# Designing a minibinder against D-ribose pyranase

A cysteine sits on a helix of D-ribose pyranase from Eubacteriales, close to a run of acidic side chains. That helix and another near the N-terminus form most of the site addressed by this 93-residue minibinder.

Target sequence: MVTNGIQNIHIASMLNFAQHMDEIIICDIGFPIPKGVDYVDLVLKDDVPTVNEVLDEVLACFSVEKVIMAEEGRYYNPSYVDKIQKKFDPCIPFQFITHKEFKMRSQKVKGIIRTGDYTANSNVLLVSADSGKFHREYHG

Starting binder: DREFARKAKEIYEKAAKRFFKLLEEYPLSPEERKEIESRGLLALAFIASFITLAYLALAEGDEETARRALKKAEEIAEKGYERIKKAAEELAN

This is the structural model for those sequences.
Amino acid sequence: MVTNGIQNIHIASMLNFAQHMDEIIICDIGFPIPKGVDYVDLVLKDDVPTVNEVLDEVLACFSVEKVIMAEEGRYYNPSYVDKIQKKFDPCIPFQFITHKEFKMRSQKVKGIIRTGDYTANSNVLLVSADSGKFHREYHG
Amino acid sequence: DREFARKAKEIYEKAAKRFFKLLEEYPLSPEERKEIESRGLLALAFIASFITLAYLALAEGDEETARRALKKAEEIAEKGYERIKKAAEELAN
């Protein structure tokens, strides 16, 4: 991971300082990164890492209250969408919006994590549950 | 500071050692070994990122951020090990 050393703190800073309702996108290699939006590039080579793999690491340290994906994925890649949904507690709502709407929304997110994934319609938007370790448990 | 550095080192070294051991523990093809190795390296990159954030937060006197960042590194290490072990078991079968 020598090539990722310069970007090491950026991932943690983005995830650690996300506030409740902040949005983070994990995107494929071809996703158009909007100007002015904070982003970190994790690409090592074609298909490495994948969105699926990066999502696993993010979910180990980031609380999510809602997931947003492109509606087209349910048509063109339903087995992938199912795989992503299975990573979450069934009570976490999934919202599907058009790819066009997804790109428009990406202009306002807290940050974007770019992967090497070539999988079509693989992008995932995560809505932060909270920025503290016990905010949800305290209210529950 | 020295207690923080010791704990951070332990988190990273334990994770690296466990991930490396998984490559020896299962009868994996060369391609499968490379996949498991890649997942371990990705997890270590995230662990290192949070340790770096924690170190810089401490240098700025922000003990709360440092503690949270180190906790997240530990969570990634533990959850990552279990997840990657399960993947290796599935590939070996």

All structures here are computational predictions, and each outcome is a calculated assessment of the interface, not a measurement. Substitutions are always in the binder, and each step is compared with the incumbent, the best design so far.

## Step 1: F46W and R83E

Together, F46W and R83E are predicted to be very harmful. The binder's Phe46, on helix 2, lies against target Ile11, Leu42, Glu57 and Val58, while Arg83, on helix 3, forms salt bridges with target Asp56 and Glu57. The variant cannot be placed reliably. Tryptophan may crowd the site, and glutamate may be repelled by the acids.

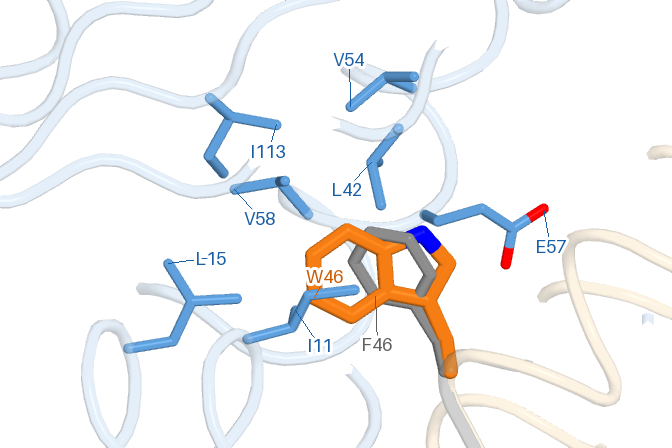
F46W is laid onto the earlier pose near target Ile11, Leu42, Glu57 and Val58, with the old side chain gray, the new one orange and the target blue. Each close-up shows one of several predicted models, with close polar atoms joined by dashes; the discussion ignores those that don't recur across predictions.

## Step 2: S38R and R39K

With S38R and R39K, predicted binding is stronger. On binder helix 2, Ser38 only grazes target Val48, whereas the longer, positive arginine makes a salt bridge with target Glu53. Position 39 keeps its charge and a faint contact with target Glu57. The new bridge is the likelier source of the gain, and both substitutions enter the incumbent.

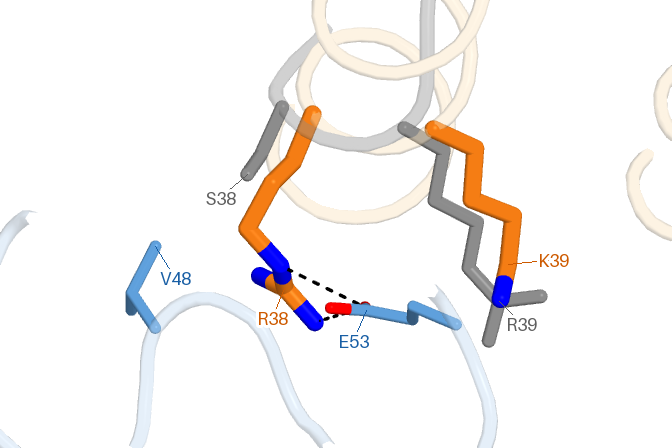
S38R and R39K are shown with target Val48 and Glu53.

## Step 3: R38H, L44E, L53F and R83E

The predicted effect of R38H, L44E, L53F and R83E is strongly negative. Histidine reduces the salt bridge with target Glu53 to a hydrogen bond, and the binder's Glu83 loses hold of the acids. Binder Leu53, on helix 2, rests on target Ile9, Ala12 and Asn16; phenylalanine also reaches Ser13 and Phe17. Binder position 44 has no lasting contact either way. The lost charge pairs plausibly outweigh the broader packing.

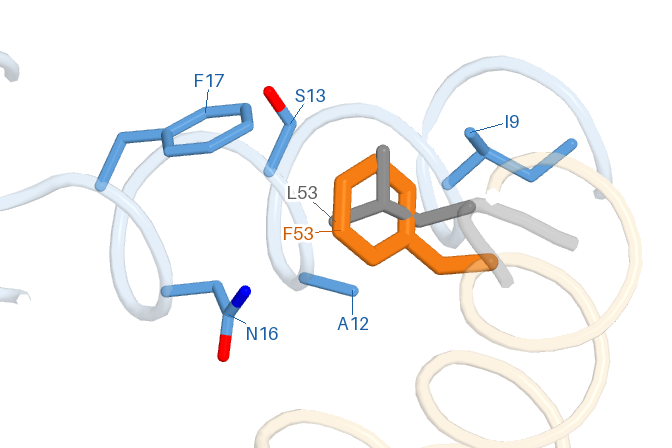
L53F appears beside target Ile9, Ala12, Ser13, Asn16 and Phe17.

## Step 4: R68T and K72W

R68T with K72W makes predicted binding much weaker. On binder helix 3, Arg68 and Lys72 hydrogen-bond to the backbone of target Asn16 and Cys61, respectively. Threonine just brushes Asn16, tryptophan keeps only packing on Cys61, and binder Thr65 leaves target Phe17. Long, flexible donors seem better suited to reaching these backbone groups.

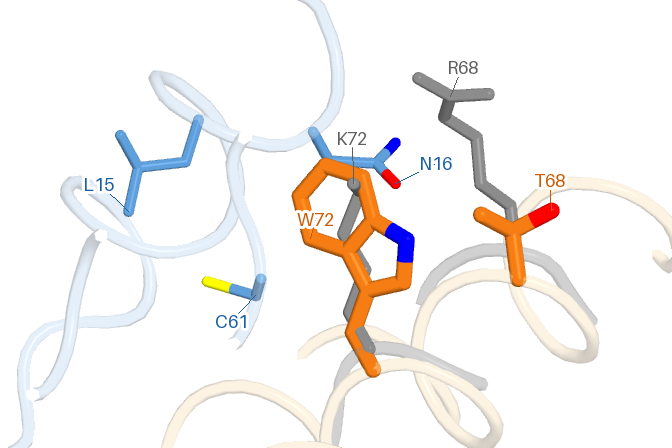
R68T and K72W are drawn with target Leu15, Asn16 and Cys61.

## Step 5: L41F and L53I

Combining L41F and L53I is predicted to be very harmful. Binder position 41 loses its marginal contact with target Thr3, and isoleucine at 53 exchanges target Asn16 for Ser13. The binder shifts, gaining hydrogen bonds to target Ile9 and Asn16, but its Phe46 leaves target Leu42 and its Leu56 leaves Ile9. Isoleucine branches nearer the backbone than leucine, which may disturb the fit.

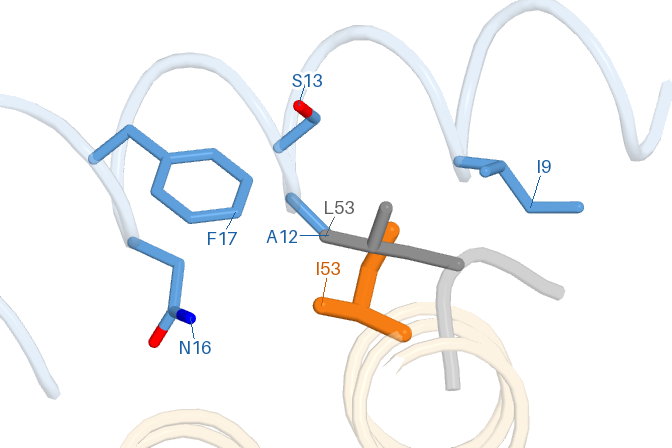
L53I is shown among target Ile9, Ala12, Ser13, Asn16 and Phe17.

## Step 6: S49F and I76A

For S49F and I76A, the predicted effect is strongly negative. The binder's small Ser49 hydrogen-bonds to the backbone of target Asn8, and its Ile76 covers target Cys61. No dependable pose emerges for the variant. Phenylalanine cannot make that bond and probably lacks room, while alanine offers the cysteine less nonpolar surface.

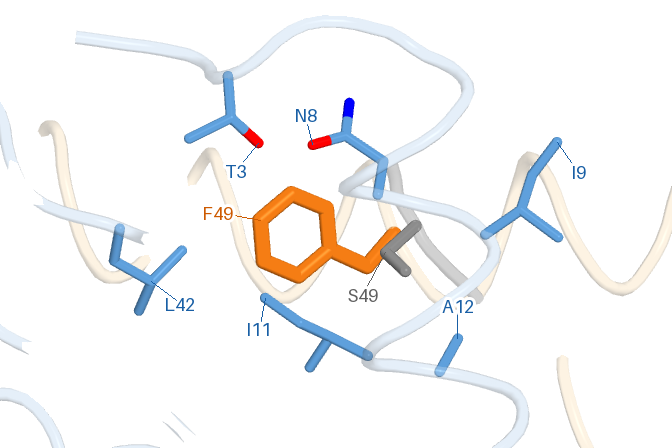
S49F is drawn near target Asn8, Ile9, Ile11 and Ala12.

## Step 7: A69Q and R83G

Predicted binding is far weaker with A69Q and R83G. Binder Ala69 only skims target Asn16, so glutamine could be too large there. Glycine removes the binder's Arg83 bridges to target Asp56 and Glu57 and may loosen helix 3. The variant's placement is uncertain, so both explanations are tentative.

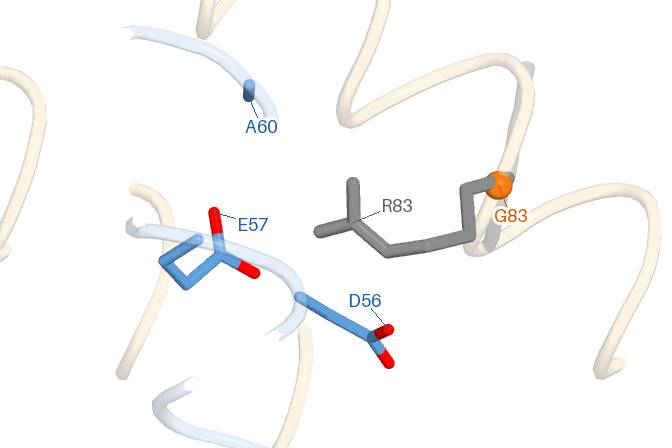
R83G is overlaid on the earlier pose beside target Asp56, Glu57 and Ala60.

## Step 8: F20L and L42F

F20L and L42F have a large negative predicted effect. Binder position 20, on helix 1, stays off the target and could matter through the fold. The binder's Leu42 meets target Pro49, Glu53 and Glu57, and phenylalanine adds Val2 and Val54. However, binder Phe46 loses target Leu42, suggesting that the added ring displaces a useful neighbor.

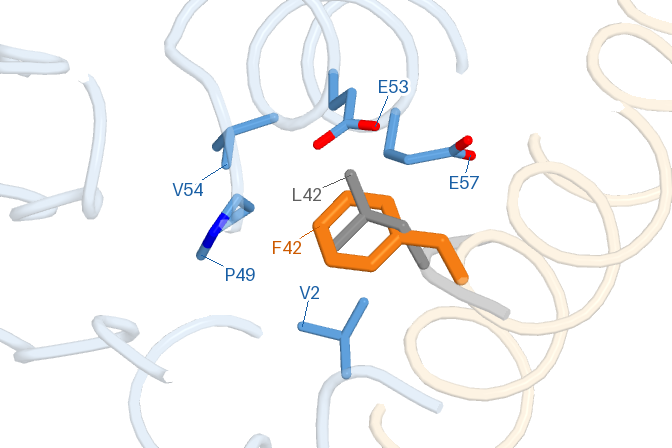
L42F is shown with target Val2, Pro49, Glu53, Val54 and Glu57.

## Step 9: L53K and K79V

The pair L53K and K79V is predicted to be highly harmful. Lysine brings charge to where binder Leu53 covers the nonpolar target Ile9 and Ala12. Valine cannot reproduce the hydrogen bond from binder Lys79 to the backbone of target Ala60. Either could be responsible, and the modelled complex is too uncertain to reveal new contacts.

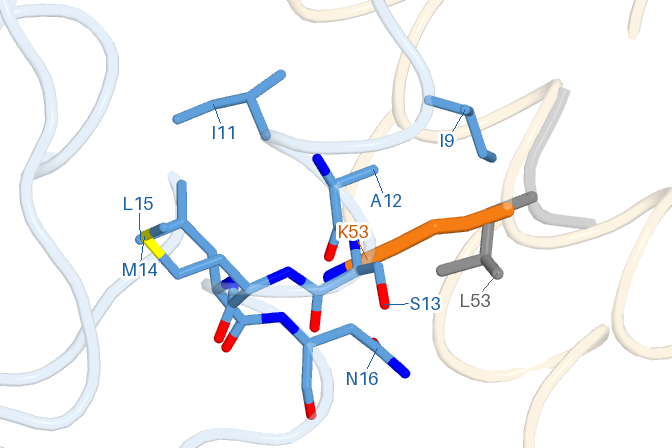
L53K is superimposed on the earlier pose near target Ile9, Ala12 and Asn16.

## Step 10: L41Y and I76E

L41Y and I76E leave predicted binding much weaker. The binder's Tyr41 finds no stable partner. At 76, packing on target Cys61 gives way to a glutamate pressed near target Glu57, a likely repulsion. The pose moves, binder Lys72 and Lys79 lose their bonds to the target backbone, and binder Phe46 parts from target Leu42.

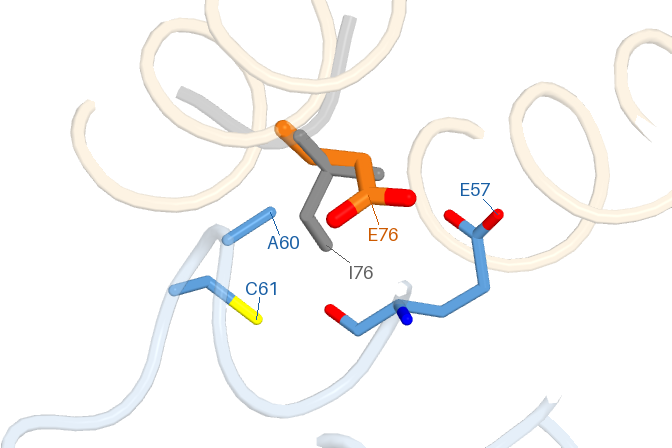
I76E appears with target Glu57, Ala60 and Cys61.

## Step 11: F46L and E75M

Introducing F46L and E75M is predicted to be very harmful. The binder's Leu46 keeps target Glu57 but no longer reaches target Ile11 or Leu42. Binder Met75 gains packing on target Cys61, while Lys79 loses its bond to target Ala60. With the tryptophan variant, this suggests that phenylalanine is well sized for position 46, though neither substitution is tested alone.

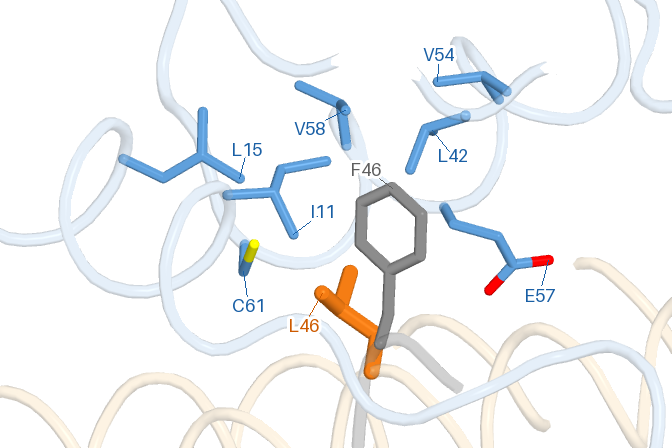
F46L is drawn among target Ile11, Leu15, Leu42, Glu57 and Val58.

## Step 12: F50Q and A69D

The predicted effect of F50Q and A69D is sharply negative. Binder Phe50 spans both target helices, touching Ala12, Leu15 and Cys61. Polar glutamine probably suits that patch poorly, and aspartate adds charge beside target Asn16. The model settles on no trustworthy arrangement.

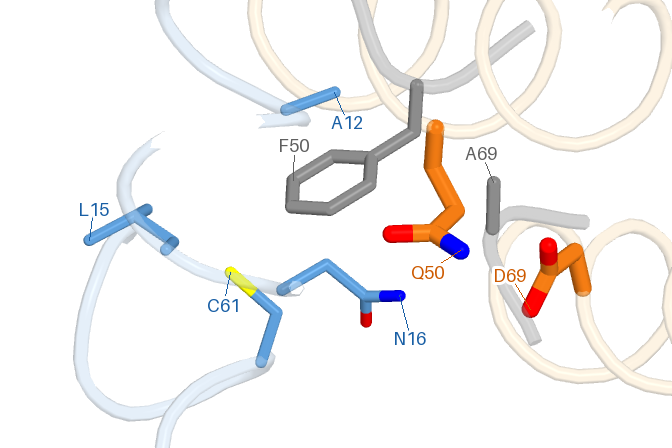
F50Q and A69D are shown with target Ala12, Leu15, Asn16 and Cys61.

## Step 13: Y12E, L44A, T52S and T65I

With Y12E, L44A, T52S and T65I, predicted binding is far weaker. The binder's Ser52 lacks threonine's methyl group and only brushes target Gln7 and Ile9. Binder Ile65 maintains packing on target Phe17, but Arg68 loses its bond to target Asn16. These modest changes hardly explain the drop; binder positions 12 and 44, both off the interface, may affect the fold.

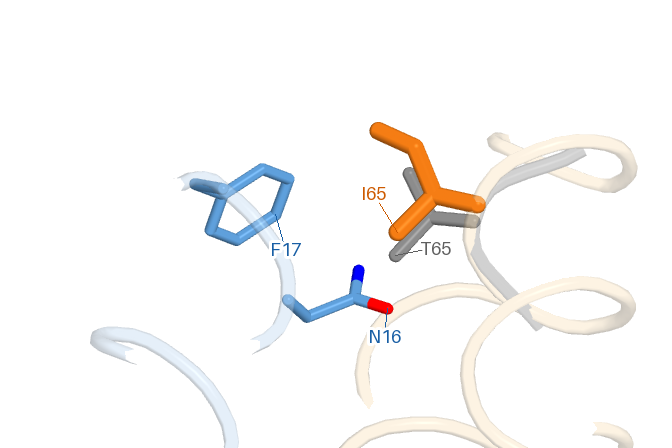
T65I appears beside target Asn16 and Phe17.

## Step 14: A43S and E75K

A43S and E75K are predicted to be helpful. On binder helix 2, serine turns a glancing contact with target Glu57 into a hydrogen bond. Binder Lys75 scarcely meets target Ala60, but its charge may suit the acidic surroundings. The gain comes although binder Arg68 loses packing on target Asn16 and Lys79 loses its bond to Ala60. Both substitutions are carried forward.

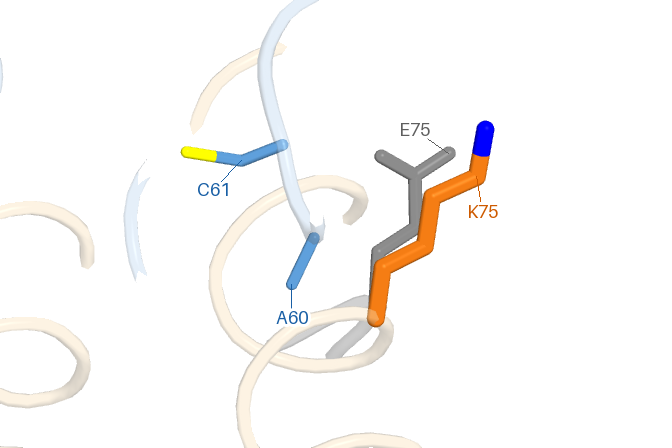
E75K is drawn with target Ala60 and Cys61.

## Step 15: A8L, A45E, A48S and I84L

For A8L, A45E, A48S and I84L, the predicted effect is positive. Two helix 2 alanines without lasting contacts give way to side chains that engage: Glu45 lies against target Ile11, presumably through its carbon stem, and Ser48 hydrogen-bonds to target Asn8. Binder Leu8 and Leu84 stay off the target. Binder Leu53 gains target Phe17 and Lys75 settles on Ala60, although binder Glu35 nears the like-charged target Glu53. All four join the incumbent, with their separate contributions unresolved.

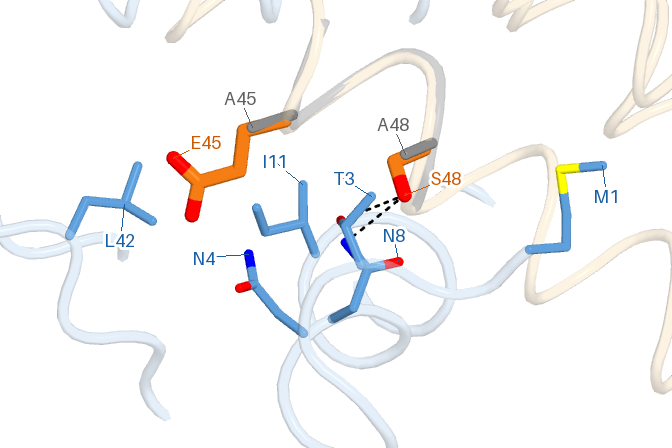
A45E and A48S are shown near target Met1, Asn8, Ile11 and Leu42.

## Step 16: S43L and T65V

S43L and T65V make predicted binding weaker. The binder's Leu43 touches target Glu57 but cannot hydrogen-bond to it, while Val65 preserves the contact with target Phe17. Binder Lys72 trades a hydrogen bond to target Asn16 for packing, and Lys75 leaves Ala60. The lost polar bonds probably cost more than is saved as binder Glu35 moves off target Glu53.

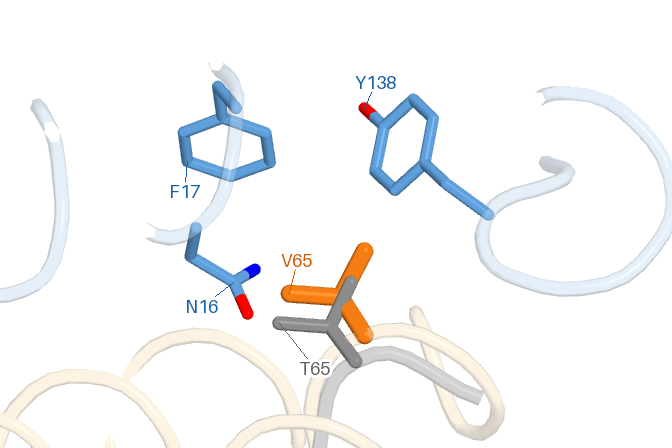
T65V appears with target Asn16, Phe17 and Tyr138.

## The resulting design

The best design is the incumbent from step 15, carrying A8L, S38R, R39K, A43S, A45E, A48S, E75K and I84L. Its predicted binding is much stronger than the starting binder's, and its interface is modelled with confidence.

Final binder: DREFARKLKEIYEKAAKRFFKLLEEYPLSPEERKEIERKGLLSLEFISSFITLAYLALAEGDEETARRALKKAEKIAEKGYERLKKAAEELAN

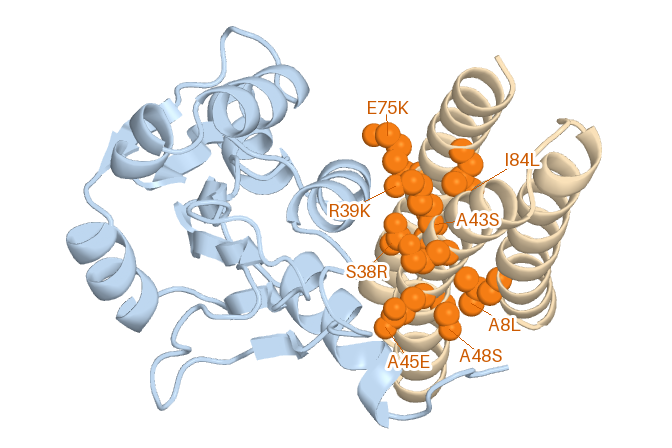
The final complex has the target in pale blue, the binder in pale orange and the substituted side chains as orange spheres.

## What this target wants

Because substitutions always come in groups, preferences at single positions are inferences. The predictions favor a closely fitted nonpolar center: binder Phe46 against target Ile11 and Val58, Phe50 across Leu15 and Cys61, Leu53 over Ala12, and Ile76 on Cys61. Binder Leu42 packs beside target Pro49, and Thr52 and Leu56 cover Ile9.

Around that center, they favor positive side chains facing the acids, with binder Arg38 and Lys39 at target Glu53 and Arg83 at Asp56 and Glu57. Small hydroxyl side chains suit binder position 43, opposite target Glu57, and positions 48 and 49, opposite Asn8. A long donor such as binder Lys72 serves target Asn16.

The predictions argue against resizing the central side chains, making them polar, removing Arg83, or placing acids at binder positions 76 and 83. Extra contacts alone are a poor guide, since variants with larger rings at binder positions 42 and 53 touch more of the target yet have much weaker predicted binding.